# Swaps in a nanobody against a glutaredoxin domain

The target was a glutaredoxin domain-containing protein from the flatworm Macrostomum lignano.

Target sequence: MTYTQGYVEKKIRHRKVVLFEKSSVPSCKQCRVILESYGLNKDRQGVFETVNIEARTDCSQLEDYLLTKTLFDRREVPHLFVDGRHIGGEFEIKRFHESGELKEIFRKSGITGLA

Starting nanobody (VHH): QWQLVESGGGLVQAGGSLRLSCTASGFSFSVRSFGWYRQTAGNEREWVAFISKRGPNLYADSVKGRFTISRDNAKNTVYLQMNSLKPEDTAVYYCAALFRIGGGLYEYWGQGTPVTVSS

Predicted starting complex, target first:
């Protein structure tokens, strides 16, 4: 396992909800606002973490690893993981939010205090 | 019934070659990306190779220069050409594919095809 792979796997396992993102990508902010509407924000650091990959020297390697892990057909952010399982990117996050499925995903993972 | 079916596994001596195939059947649309993975007993599944319609092909460091992934979109089939095989390549090989359909995300896996490389 490479350093980059190890970093990603550590982050995914460390918190129940993990969002991989880049600061320069507007959809990442939009998805963060969605997560915040469930109470997943800076006050829930024991449950939720954002991982900004943009400034990392291994950003390209990390994005490639995410392709091999998620099977997405192009590099993109964000990527949402819950309980180590990939939920999806921007399209899936928005879609599941609109349908109410995202709240259920969080509830089924044992996340309390949802808004 | 949508499914992925691997074939081409078997027993081969070290230094030999095998070509694995994975065909997606029952799909009304072409697969956008494929991955090959392998698993040995008692271990987690390990990524081997990745191909998408437009992106570069990606390979695990342990197989670079020896394995080649390719696809035939008309047949919805992905191939893994495995050359210069080593005993450590012994594993069950799986293909996987992902689709976005009508707002859903669907991940499909084959049943696996065993590969044994003898010294």

The site centred on the target's L71, F72 and D73 loop, flanked by helical stretches bearing D64, L67 and T68, and E92, R95 and F96. All structures were computed, and each effect reflects how a structure predictor rated the interface, not a measurement.

Initially, binder W47, F50 and L58 covered the first helical stretch, while binder L98 lay against target L71 and F72. Each variant was built on the template, meaning the best design so far. All swaps were in the binder.

## CDR3 and the approach to target F72 and E92

The first variant combined G103V and Y106E in CDR3. G103 had grazed target F91, R95 and F96, while Y106 had no steady partner. Computed binding fell sharply. No reliable pose emerged, so contacts could not show which swap was responsible.

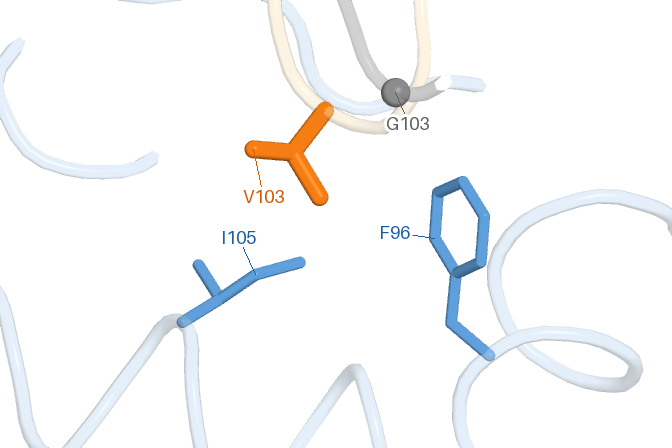
G103V near target F96 and I105, with the old binder overlaid on the new pose, the old residue gray, the new one orange and the target blue. Only one of the repeated predictions is pictured each time, with dashes for its possible hydrogen bonds; the discussion ignores those that don't recur across predictions.

G103V was next paired with L105P, replacing a leucine that rested on target F72 and E92. Predicted affinity decreased greatly, and the nanobody could not be placed with confidence. Suspicion fell on the shared valine, which is bulkier and less flexible than glycine, although it was not tested alone.

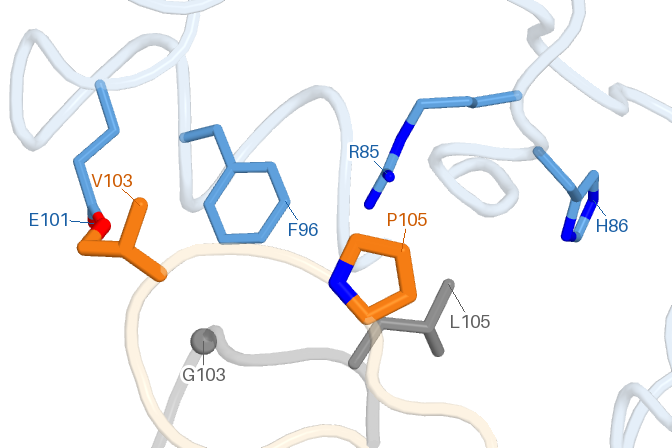
L105P and G103V with target R85, H86, F96 and E101, the old binder overlaid on the new pose.

Another variant joined R32H in CDR1 to L105F. R32 had formed a salt bridge with target D73, and L105 had touched target F72 and E92. The pair was expected to hurt badly and left the pose uncertain. Either losing the charge or adding a large ring might have been the cause.

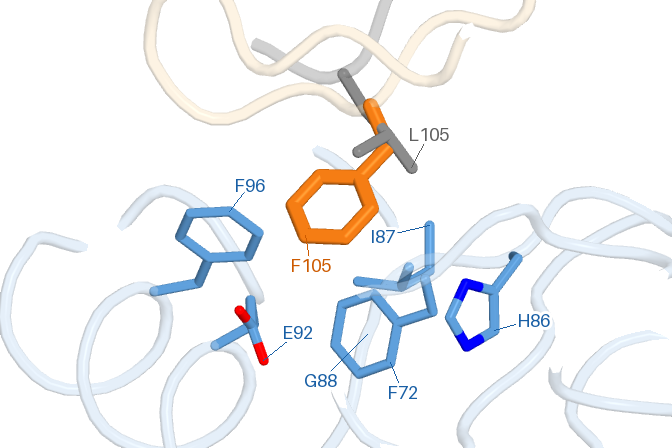
L105F among target F72, I87, E92 and F96, with the old binder superimposed.

G103S and Y106I replaced the glycine skimming target F91, R95 and F96 and the tyrosine without a steady contact. Computed binding again went far down. With no dependable pose, the two effects could not be separated.

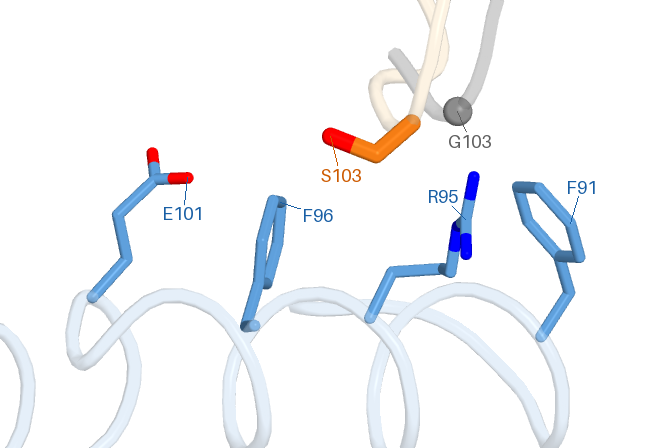
G103S beside target F91, R95, F96 and E101.

L105P was then made alone, removing the leucine from target F72 and E92. Predicted affinity increased, and this variant became the template. P105 kept the contact with target E92 and exchanged F72 for I87. Proline restricts the backbone and may have held CDR3 in a suitable shape. The result also implicated G103V in the earlier pairing.

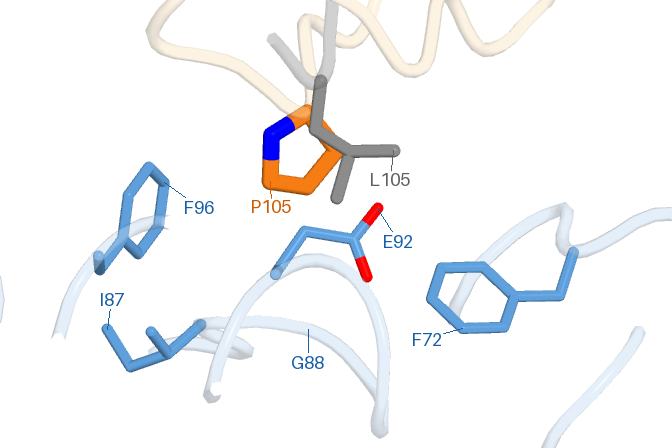
L105P with target F72, I87, G88, E92 and F96.

On that template, Y106I alone changed a residue with no lasting target contact. It was predicted to diminish binding severely, and no trustworthy pose remained. Direct contacts did not explain this; the tyrosine may have supported the loop from within the nanobody.

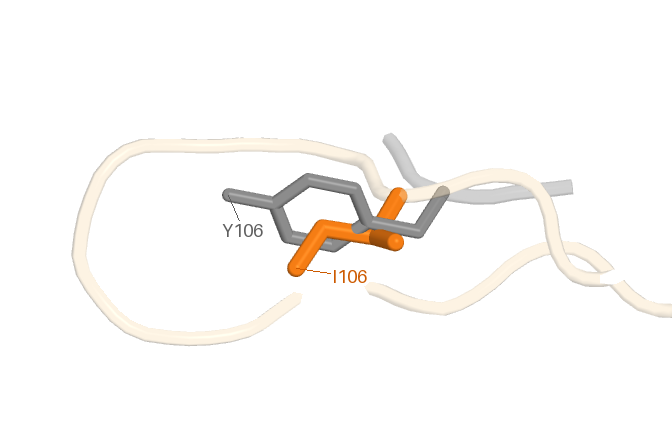
Y106I, with no target residue near enough to draw.

## CDR1 and CDR2 around target D73

S52N in CDR2 came with G103S. S52 had sat against target D73 and hydrogen-bonded to its backbone, while G103 now brushed target F96 and E101. Computed binding dropped steeply, leaving the placement unresolved. Asparagine might have crowded the target loop, but the lost glycine was also a candidate.

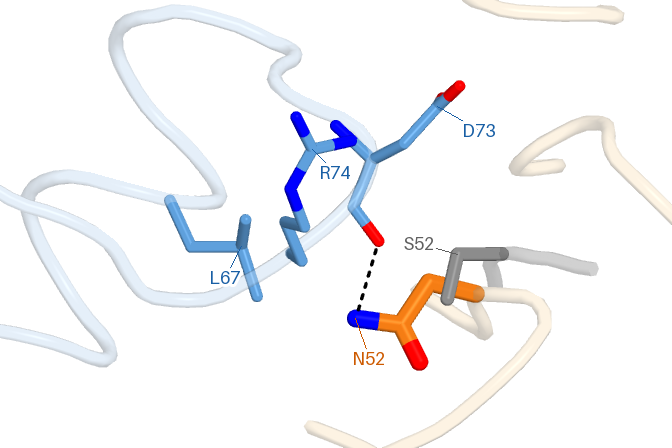
S52N near target L67, D73 and R74.

The next variant carried F34V and K53S. F34 had only grazed target L71, and K53 had no steady partner. Together the swaps were predicted to boost binding, and both entered the template.

V34 still hardly touched target L71, but S53 hydrogen-bonded to target D73 through both backbone and side chain. Binder S33 traded its packing on that aspartate for a backbone hydrogen bond, and binder R32 lost its packing and salt bridge there. Short polar groups seemed to suit the aspartate, although a contribution from V34 could not be excluded.

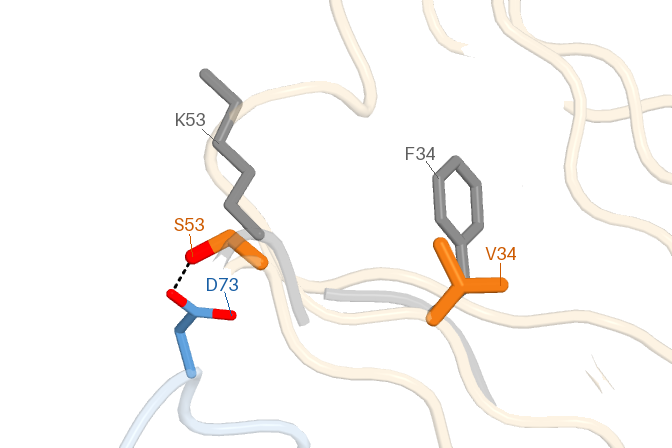
K53S and F34V with target D73.

R32Y and P105W replaced an arginine now only brushing target D73 and the proline resting on target E92. A large decrease in predicted affinity followed, with no credible pose. As in the L105F variant, an aromatic residue at 105 arrived together with the loss of R32, so the cause stayed ambiguous.

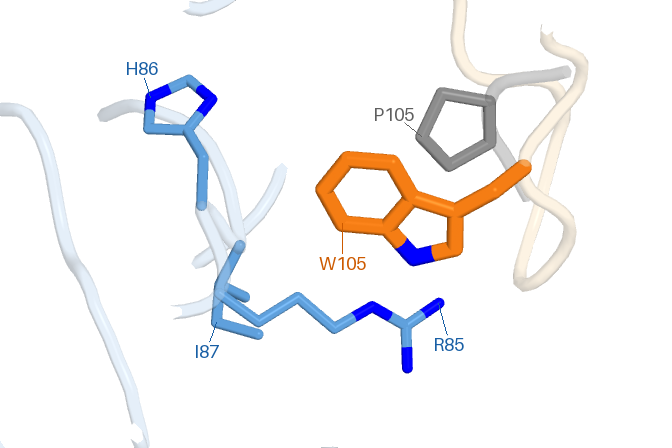
P105W near target R85, H86 and I87, with the old binder laid over the new pose.

V31G removed a CDR1 side chain at the fringe of target D73. Computed binding was essentially unchanged, and the template stayed. Glycine made the same faint contact, suggesting that the valine contributed little.

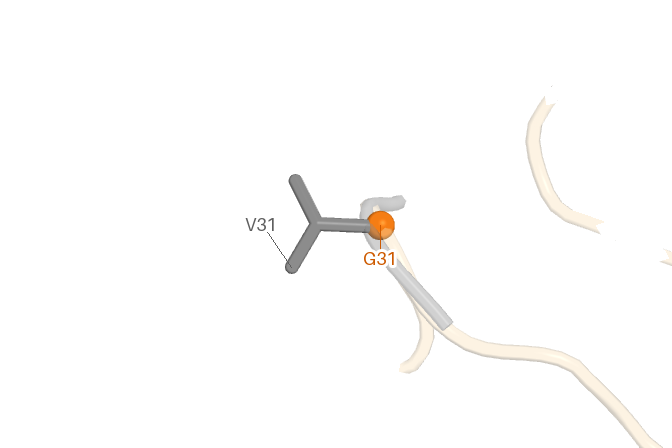
V31G, with no target residue within drawing range.

R54S removed a positive charge that lay close to another, target R74. The swap was expected to hurt and was not kept. S54 found no steady partner, binder S52 lost its packing on target D73, and binder S53 lost its backbone bond there. Binder S33 moved its hydrogen bond from the backbone of target L71 to that of F72, while binder E107 gained contact with L71. Any relief of repulsion was apparently outweighed by the poorer fit around the aspartate.

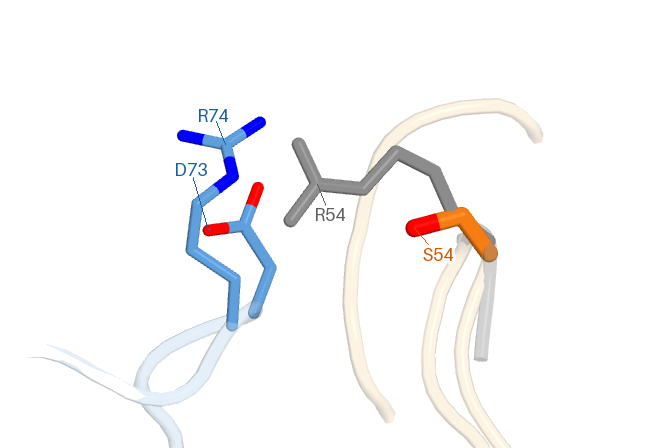
R54S beside target D73 and R74.

## The surface facing target L71 and F72

R100Y was combined with E107D. R100 had lain on target F72 and formed salt bridges with target E76 and E92, while E107 had skimmed target K69. Predicted affinity decreased sharply. Y100 lay against target E92 and F96, D107 grazed target L71, and binder P105 slid from target E92 to I87. Losing the positive charge between the glutamates was the likeliest cause, though it was not isolated.

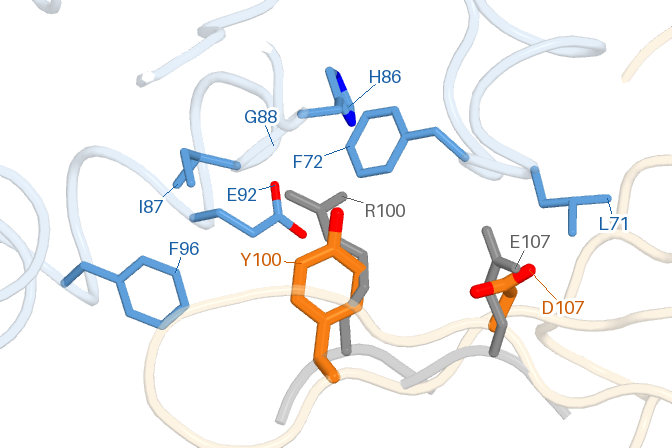
R100Y and E107D with target L71, F72, E92 and F96, the old binder superimposed.

S33G and S52R changed two serines. S33 had hydrogen-bonded to the backbone of target L71 and, through its own backbone, to target D73, which S52 also touched. The pair was predicted to diminish binding greatly. No pose was reliable; arginine may have been too long for the space, or glycine may have loosened CDR1.

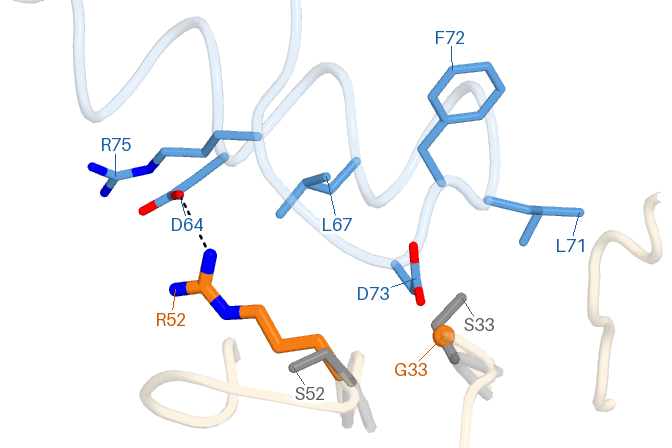
S52R and S33G amid target D64, L67, L71, F72, D73 and R75.

L98Q and G103Y replaced the leucine covering target L71 and F72 and the glycine near target F96 and E101. Computed binding went down heavily. Y103 nevertheless settled against target F96, E101 and I105 and hydrogen-bonded to target K108. Q98 kept target L71 and bonded to the backbone of target T70, but lost F72. Binder S33 and S52 also lost contacts with target D73. The gains at the rim probably could not offset a disturbed centre.

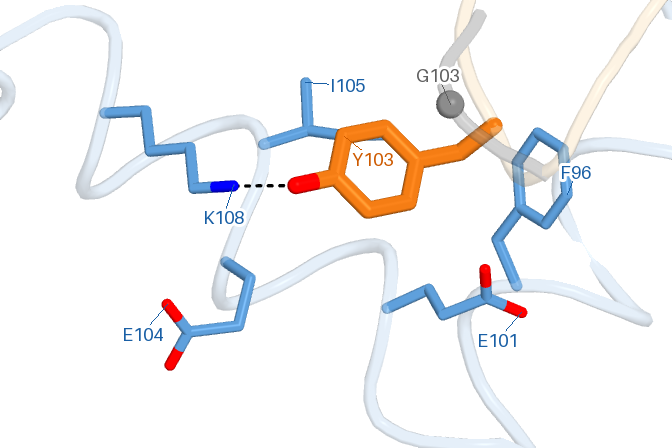
G103Y with target F96, E101, E104, I105 and K108, the old binder overlaid.

F50W enlarged the CDR2 ring seated on target L67, T68 and L71. This single swap was expected to hurt severely. The pose became uncertain, suggesting that the patch had room for phenylalanine but not for the broader indole.

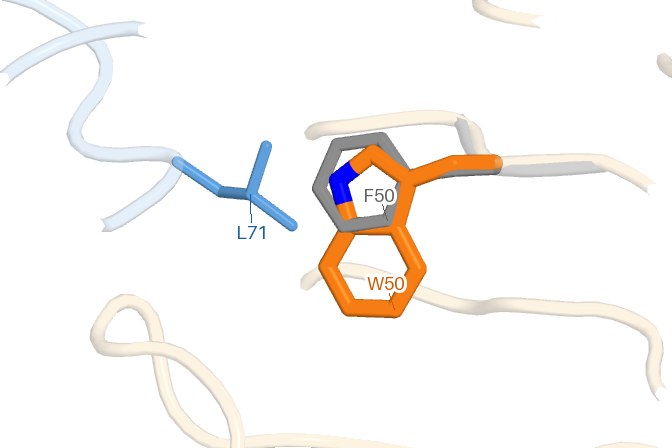
F50W beside target L71, with the old binder laid onto the new pose.

V31G returned alongside S33A. V31 had grazed target D73, and S33 had hydrogen-bonded to target L71 and D73. Computed binding went up, and both swaps joined the template. G31 remained marginal. A33 gave up the bond to target L71, but kept its backbone bond to D73 and now packed against it. Because V31G alone had been neutral, the alanine's close fit probably supplied the gain, perhaps helped by the flexible glycine.

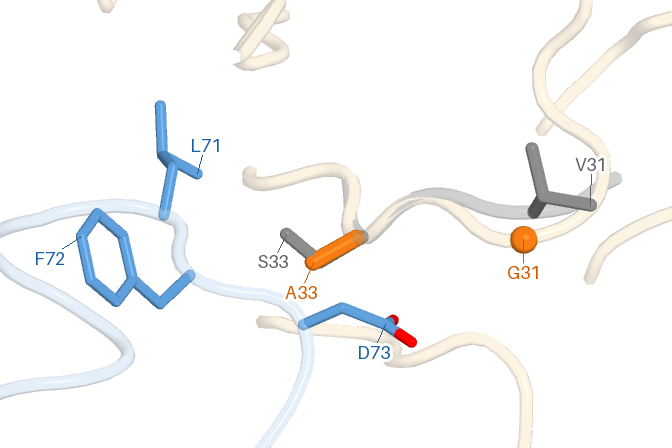
S33A and V31G with target L71, F72 and D73.

## The CDR3 tip at target R95

G102P was paired with Y106I. The backbone of G102 had hydrogen-bonded to target R95, while Y106 still lacked a steady partner. Predicted affinity decreased, and the template was retained. The pose shifted, with P102 meeting target F96, E101 and I105, and I106 making no steady contact. Binder A33 and P56 gained packing, but binder Y37 lost target T68 and L71, and binder L98 lost target F72. Proline, rigid and lacking an amide hydrogen, may have redirected the loop, although Y106I had already been unfavorable alone.

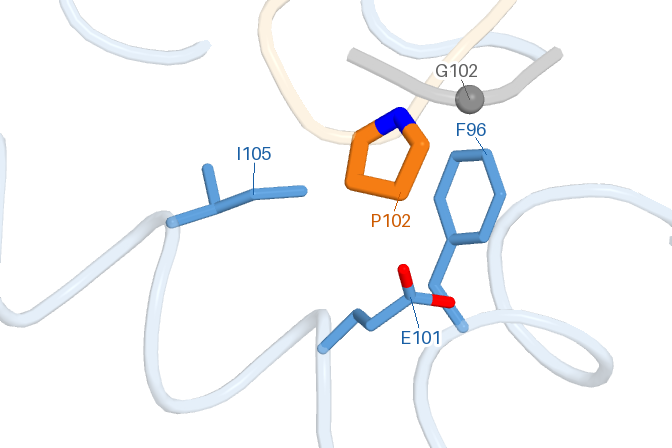
G102P against target F96, E101 and I105, with the old binder superimposed.

## The whole interface

The best design carried V31G, S33A, F34V, K53S and L105P. Its predicted binding was far above that of the starting nanobody, and its interface was modelled with confidence.

Final sequence: QWQLVESGGGLVQAGGSLRLSCTASGFSFSGRAVGWYRQTAGNEREWVAFISSRGPNLYADSVKGRFTISRDNAKNTVYLQMNSLKPEDTAVYYCAALFRIGGGPYEYWGQGTPVTVSS

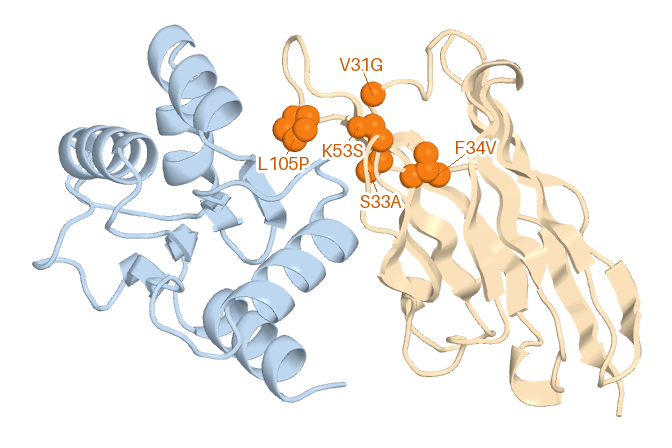
The final complex, with the target pale blue, the binder pale orange and side chains that differ from the start as orange spheres.

The predictions favored a closely fitted hydrophobic centre, with binder Y37, W47, F50 and L98 covering target L67, T68, L71 and F72. Around target D73 they favored small binder residues: alanine at 33 and serines at 52 and 53, supported by backbone hydrogen bonds. In CDR3 they favored a positive R100 between target E76 and E92, proline at 105, and glycines at 102 to 104, the outer two bonding to target R95.

They argued against enlarging binder F50 or replacing binder R54 and Y106, however dispensable those two looked. Less directly, the paired swaps argued against bulk at binder positions 52, 103 and 105, a polar residue at 98, and new rim contacts gained at the expense of the target's L71, F72 and D73 loop.